# Substitutions in a nanobody modelled against an ABM domain-containing protein

The target was an ABM domain-containing protein from Pseudomonadota.

Target sequence: MPTVQLTGYIDVPENLLNEVLQALPDHVHNTRAEPGCLAFNVTQQTDRPTRFDVTEQFIDRQAFESHQQRVRLSDWGRLTVDVERYYEVTEHPSED

Starting nanobody (VHH), numbered sequentially along the chain: EVQLVESGGGLVQPGGSLRLSCAASGFFFEYQLMSWVRQAPGKGLEWVATINAGGSRKDYVDSVKGRFTISRDNAKKSLYLQMNSLRAEDTAVYYCAKLDPFSKEIDSRGQGTLVTVSS

Backbone model:
């Protein structure tokens, strides 16, 4: 089954930045604990503190979609509902 | 494979309206930054409008602000351009484009749909 990779960034409104920074470690921990999460990284840019680079990899489309559903219902999802997201999502053949 | 298929072009009088559609397949449309671009006869590509994945942010070139509306339906994997108050200078082939989120350059576009605004 093809893996799913997401790359891109988010732009966090300055008035939410501190709350996002405080919530981020739990969000990363919870995502990495999901079945089928192969990689999950959210990194604040050095020169643009309100922009966070995002990379994600999931074992298949079902795992990726389950992640999106869980996030939508999470405290992180509610906090970040209006955060601008700029993503590219691709599928890649699995290695044998 | 990425496929983008534009439709809805045609001949229309100045002041008229058209609605362009773009059917997308072969990628995760609902997570992708999308644009309309156009090419007038003998000219280069001109950016027209961009819409973010959720549809909450829309940006337009100044010449179409107030006349054109970009929209999307993620469930139908479709992108739209509502064009009102059309002018002769809007005559062009209109392309639906999938953008790279970092560079904002076109990753893929369709074959285009011709819009001719003429008396």
């Amino acid at each position: 089954m093809p893996t799913v990779q997401l790359t891109g960034y988010i732009d966090v409104p300055e008035n939410l930045l501190n709350e996002v920074l405080q919530a981020l470690p739990d969000h990363v921990h919870n995502t990495r604990a999901e079945p089928g999460c192969l990689a999950f990284n959210v990194t604040q840019q050095t020169d643009r503190p309100t922009r966070f680079d995002v990379t994600e990899q999931f074992i298949d489309r079902q795992a990726f979609e389950s992640h999106q559903q869980r996030v939508r219902l999470s405290d992180w999802g509610r906090l970040t509902v209006d955060v601008e997201r700029y993503y590219e999502v691709t599928e890649h053949p699995s290695e044998d | 494979e990425v496929q983008l298929v534009e439709s809805g072009g045609g001949l229309v009088q100045p002041g008229g309206s058209l609605r362009l559609s773009c059917a997308a397949s072969g990628f995760f449309f609902e997570y992708q930054l999308m644009s309309w671009v156009r090419q007038a006869p003998g000219k280069g590509l001109e950016w027209v409008a961009t819409i973010n994945a959720g549809g909450s942010r829309k940006d337009y070139v100044d010449s179409v602000k107030g006349r054109f509306t970009i929209s999307r339906d993620n469930a139908k994997k479709s992108l739209y351009l509502q064009m009102n108050s059309l002018r002769a200078e809007d005559t062009a082939v209109y392309y639906c484009a999938k953008l790279d989120p970092f560079s904002k350059e076109i990753d893929s576009r369709g074959q285009g749909t011709l819009v001719t605004v003429s008396s």

All structures and binding outcomes were predicted by a computational model that scores the interface; none was measured.

## Step 1: P101->L

P101->L, in the nanobody's CDR3, lowered predicted affinity. The proline had rested against target Y86, Y87 and E88 and made a backbone hydrogen bond to target Y9. The leucine variant could not be placed reliably, suggesting that the compact ring helped to shape the loop. P101 was retained.

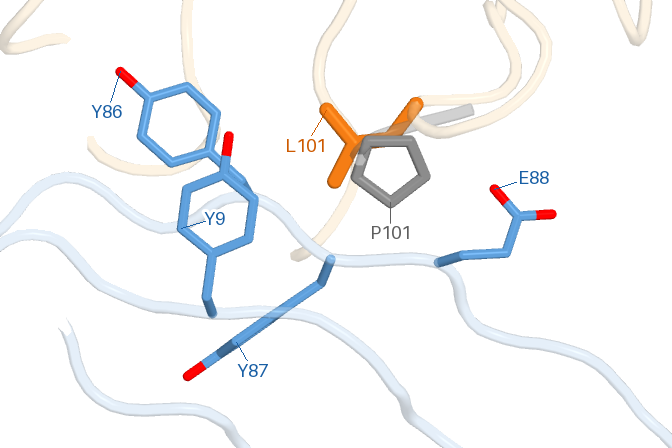
P101->L beside target Y9, Y86, Y87 and E88, with the old side chain in gray, the new one in orange and target residues in blue. The close-ups each come from a single predicted structure, whose polar contacts are dashed; the discussion ignores those that don't recur across predictions.

## Step 2: K104->R

K104->R, in CDR3, left predicted affinity about the same. Both long, basic side chains formed a hydrogen bond to target Y9, so they appeared interchangeable in that role. The starting sequence remained the working design.

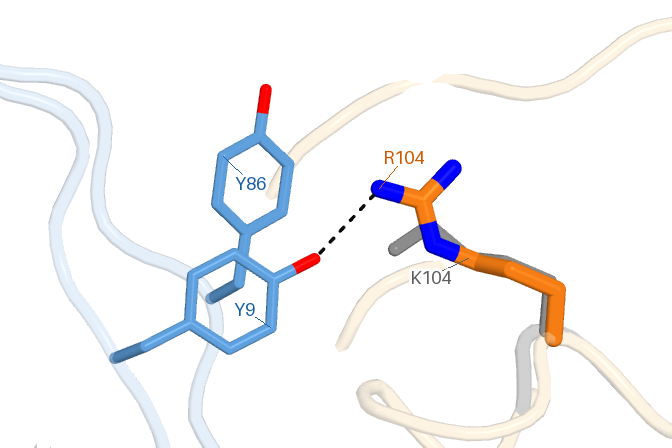
K104->R with target Y9 and Y86.

## Step 3: F28->K and F102->N

Combining F28->K in CDR1 with F102->N in CDR3 was predicted to be harmful. Binder F28 had covered target V4, R61, V89, T90 and E91, while binder F102 had lain against target G8 and Y9. No dependable binding mode emerged, plausibly because polar groups had replaced two packing rings. The individual effects could not be separated, and neither substitution was kept.

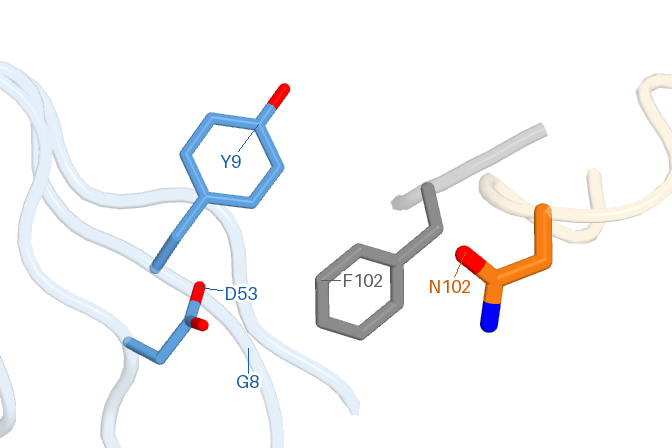
F102->N near target G8, Y9 and D53, with the variant superimposed on the earlier design's pose.

## Step 4: Y31->N

With Y31->N in CDR1, predicted affinity fell. The tyrosine had spanned F64 and Q68 in a target helix and V89 in a target strand. Asparagine was probably too short and polar to bridge them, although the variant's placement was too uncertain to confirm this. Y31 stayed.

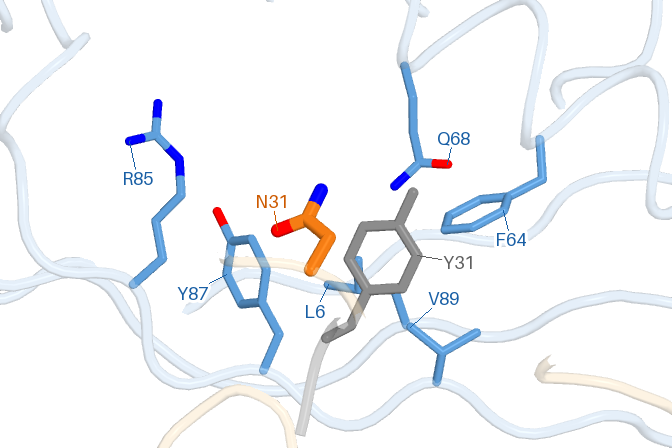
Y31->N among target residues including F64, Q68 and V89.

## Step 5: F28->D

F28->D was expected to reduce affinity and was set aside. The ring had contacted target V4, R61 and V89 through E91, whereas the aspartate variant gave no trustworthy complex. A small carboxylate would be a poor partner for the two valines and might also be repelled by E91.

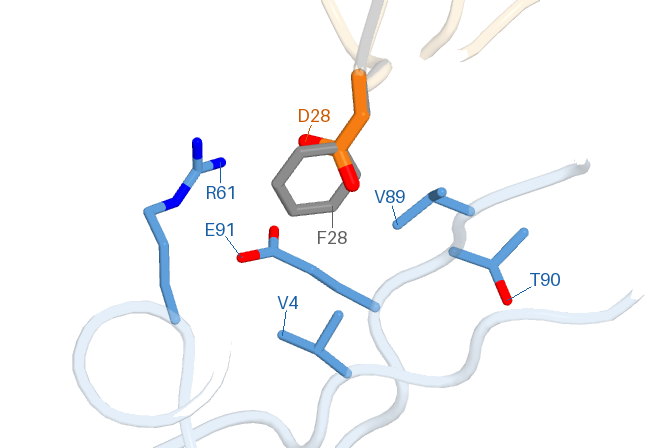
F28->D near target V4, R61, V89, T90 and E91, with the variant overlaid on the earlier design's pose.

## Step 6: F102->M

F102->M was predicted to be harmless but offered no clear gain. Methionine lay against target G8 and Y9 as phenylalanine had, implying that a sizeable nonpolar side chain could serve without being aromatic. The working design kept F102.

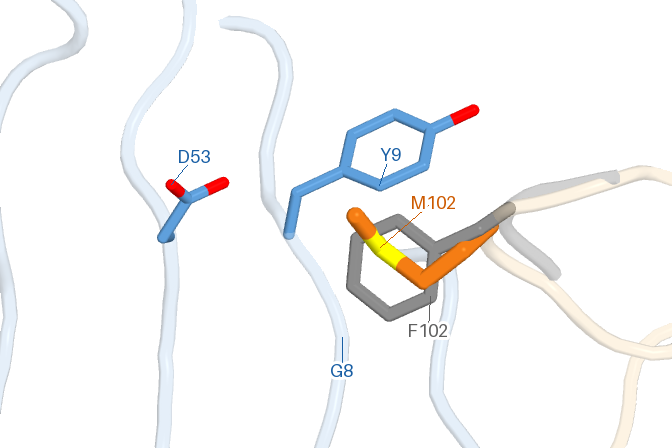
F102->M with target G8, Y9 and D53.

## Step 7: Q32->S

Predicted affinity rose with Q32->S in CDR1, and the variant became the working design. Glutamine had grazed target Y87, E88 and V89, while serine only brushed Y87. Binder D100 also ceased to lie close to the similarly charged target E88. The smaller residue may have let the loops settle with less crowding and repulsion.

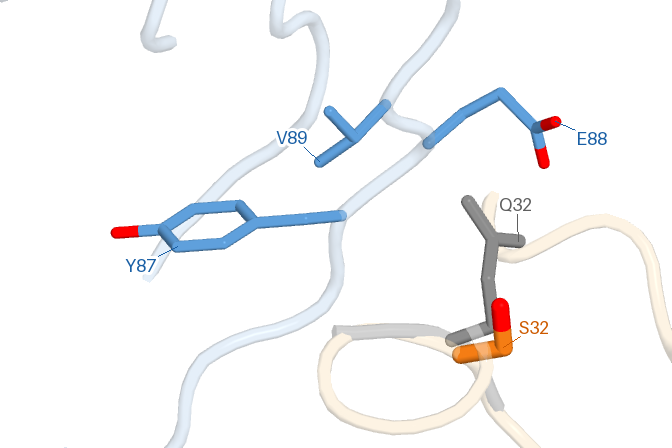
Q32->S beside target Y87, E88 and V89.

## Step 8: A53->G

A53->G, in CDR2, was expected to enhance affinity and was carried forward. Alanine had made no consistent contact, and glycine only skimmed target R85. However, the neighbouring binder N52 gained a hydrogen bond to the R85 backbone. Losing the methyl group, or gaining backbone freedom, may have helped CDR2 to align with this strand.

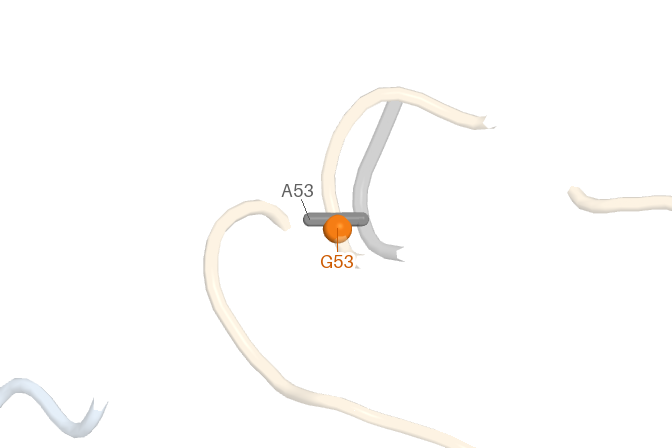
A53->G, with no target residue near enough to be drawn.

## Step 9: R57->K and K104->R

The variant pairing R57->K in CDR2 with K104->R was superior by the score, and both substitutions entered the working design. Binder R57 had packed against target E84 and formed a salt bridge with it. Lysine lost the bridge but touched both E84 and Y86 of the target, while binder position 104 kept its hydrogen bond to target Y9. The earlier neutrality of K104->R pointed toward K57 as the contributor, but R57->K was never tested alone.

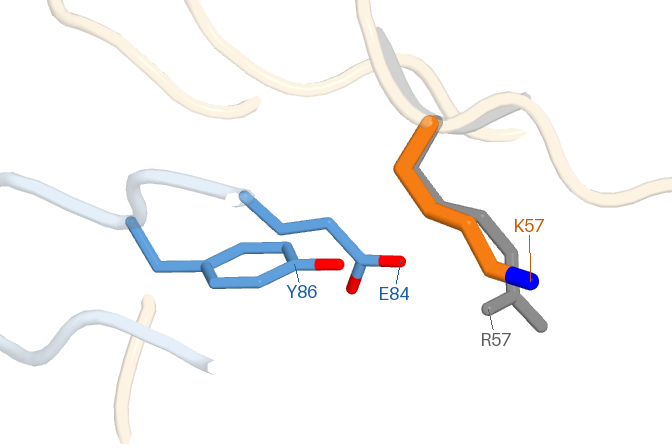
R57->K with target E84 and Y86.

## Step 10: L33->H and N52->L

Predicted affinity was far lower with L33->H in CDR1 and N52->L in CDR2, so the pair was dropped. Both original residues had leaned on target Y86, and N52 had also hydrogen-bonded to the backbone of target R85. The model could not position the variant with confidence. A leucine side chain cannot make that bond, and histidine is more polar than the leucine it replaced, so either change could have been responsible.

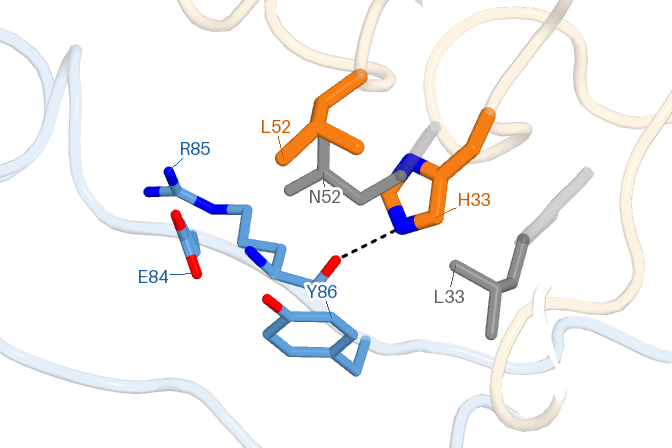
L33->H and N52->L near target E84, R85 and Y86.

## Step 11: N52->G

On its own, N52->G made predicted affinity fall sharply. Glycine preserved neither the hydrogen bond to target R85 nor the packing against target Y86, and binder K57 lost its Y86 contact too. Binder F28 picked up a contact with target V4, which evidently did not compensate. The asparagine appeared to anchor CDR2 and was retained.

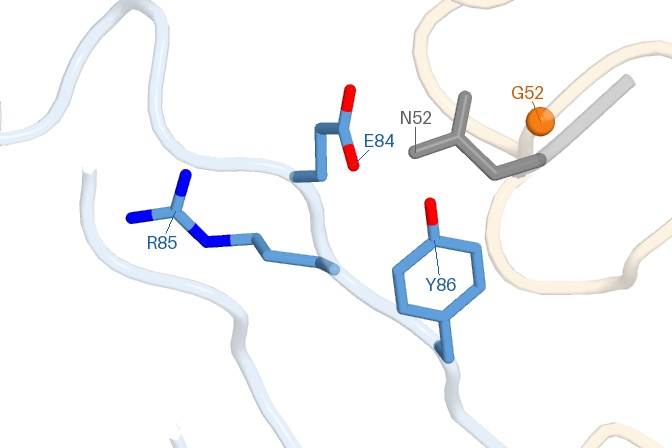
N52->G beside target E84, R85 and Y86.

## Step 12: D100->N

D100->N, in CDR3, was predicted to be helpful and joined the working design. Neither residue made a persistent target contact, so direct interactions did not explain the gain. Elsewhere, binder F28 gained contact with target V4, and binder K57 lost contact with target Y86. Removing a negative charge may have eased longer-range repulsion from the target's acidic strand, which includes E88.

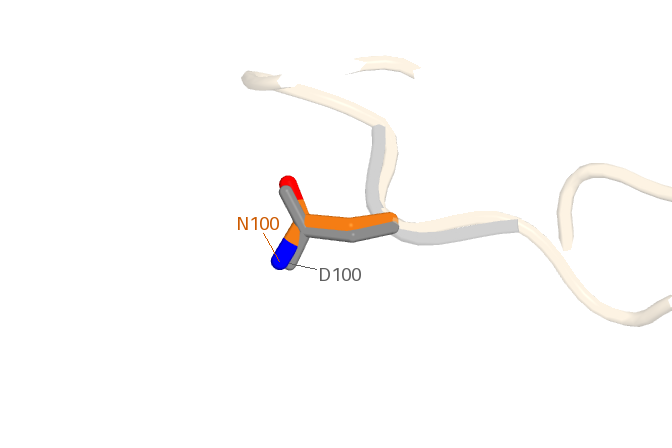
D100->N, with no target residue within drawing distance.

## Step 13: P101->L

Applied to the updated working design, P101->L was expected to reduce affinity greatly and was not kept. Leucine touched target Y9, Y86, Y87 and E88, but the backbone hydrogen bond switched from Y9 to E88. Binder L33 lost target Y86 and binder F102 lost target G8, although binder K57 regained Y86. As in step 1, proline probably supported a loop shape that the bulkier, more flexible leucine could not maintain.

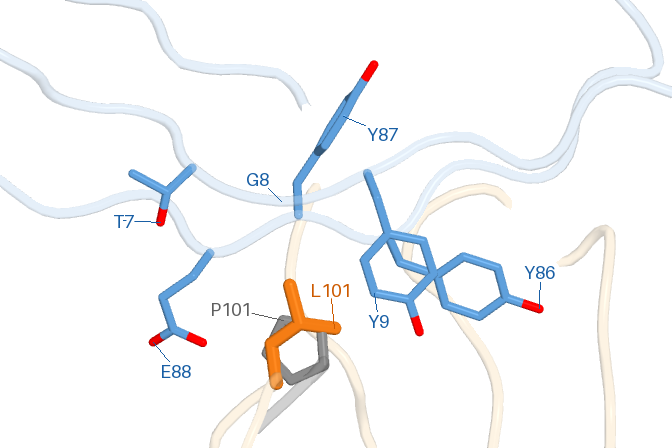
P101->L with target T7, G8, Y9, Y86, Y87 and E88.

## Step 14: Y31->L and G53->E

Y31->L together with G53->E was markedly inferior by the score, and both were discarded. Binder Y31 had contacted target F64, Q68, Y87 and V89, while binder G53 had just reached target R85. The variant's binding geometry was uncertain. Loss of the broad ring could have mattered, as could a larger, acidic residue in place of glycine, but neither effect was isolated.

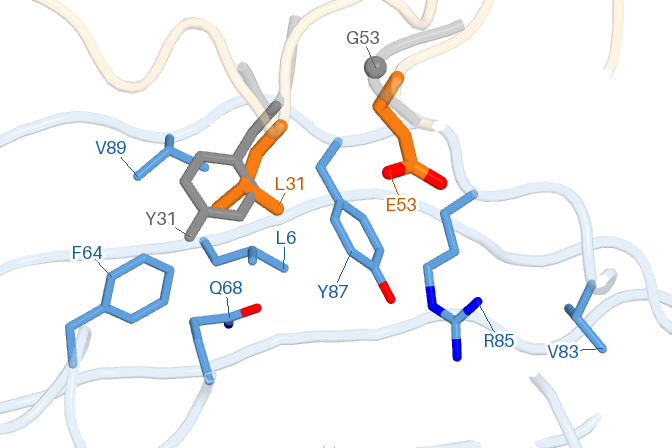
Y31->L and G53->E among target residues including F64, Q68, R85, Y87 and V89.

## Step 15: F28->Y

Predicted affinity was essentially unchanged by F28->Y. Tyrosine kept the contacts with target R61, F64, V89 and E91 and added a hydrogen bond to E91, but lost those with target V4 and T90. The new bond may have roughly offset the lost packing. F28 remained in the working design.

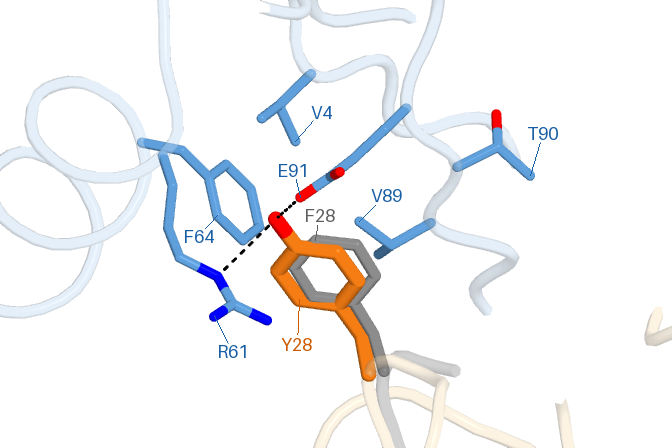
F28->Y with target V4, R61, F64, V89, T90 and E91.

## Step 16: L99->V and F102->Y

The CDR3 pair L99->V and F102->Y was predicted to be neutral and was not adopted. Binder L99 had made only glancing contact with target E88, and valine made no lasting contact. At binder position 102, tyrosine stayed against target G8 and Y9, lost target T7, and formed hydrogen bonds to the G8 backbone and target D53. These bonds may merely have repaid the cost of shedding water, or the two substitutions may have offset each other.

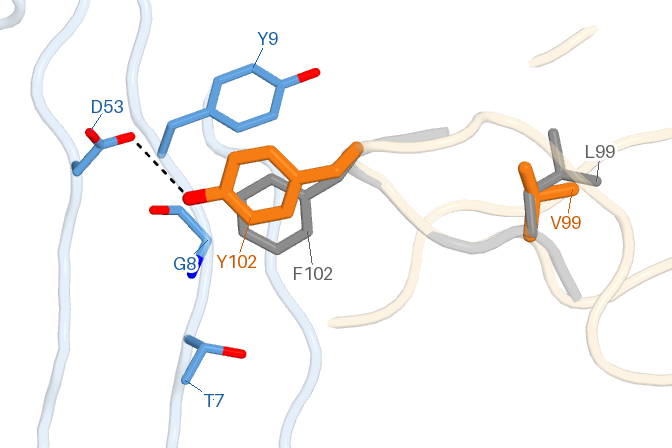
L99->V and F102->Y with target T7, G8, Y9 and D53.

## Final design and target preferences

The best design was the one reached in step 12, carrying Q32->S, A53->G, R57->K, D100->N and K104->R. Its predicted affinity was far higher than that of the starting nanobody, and its interface was modelled with confidence.

Final sequence: EVQLVESGGGLVQPGGSLRLSCAASGFFFEYSLMSWVRQAPGKGLEWVATINGGGSKKDYVDSVKGRFTISRDNAKKSLYLQMNSLRAEDTAVYYCAKLNPFSREIDSRGQGTLVTVSS

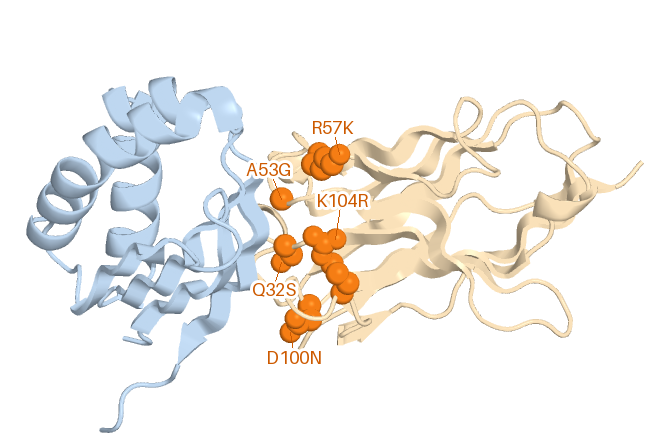
The whole final complex, with the target in pale blue, the nanobody in pale orange and side chains differing from the start as orange spheres.

The predictions favored a binder that followed the target strand from E84 to E91 while reaching T7 to Y9 and the helical residues R61, F64 and Q68. In CDR1, this meant an aromatic residue, F or Y, at position 28 and tyrosine at 31, both spanning helix and strand. Binder L33, N52 and P101 gathered around target Y86. The amide of N52 also bonded to the target R85 backbone, and the backbone of the rigid P101 bonded to target Y9.

Other binder positions were more permissive. Position 102 accepted F or M, and Y alongside L99->V, while either K or R at 104 supplied the hydrogen bond to target Y9. Small residues were favored at 32 and 53, neutral asparagine over aspartate at 100, and lysine at 57 in combination with R104. Binder K98 formed a salt bridge with target E88, and binder D107 remained near that same acidic residue, but neither was varied.

The predictions argued against small polar replacements for the binder's rings at 28 and 31, removal of the N52 side chain, and leucine at 101. Additional hydrogen bonds did not by themselves ensure higher predicted affinity. The favored substitutions were modest changes around the main contact residues that left those residues in place.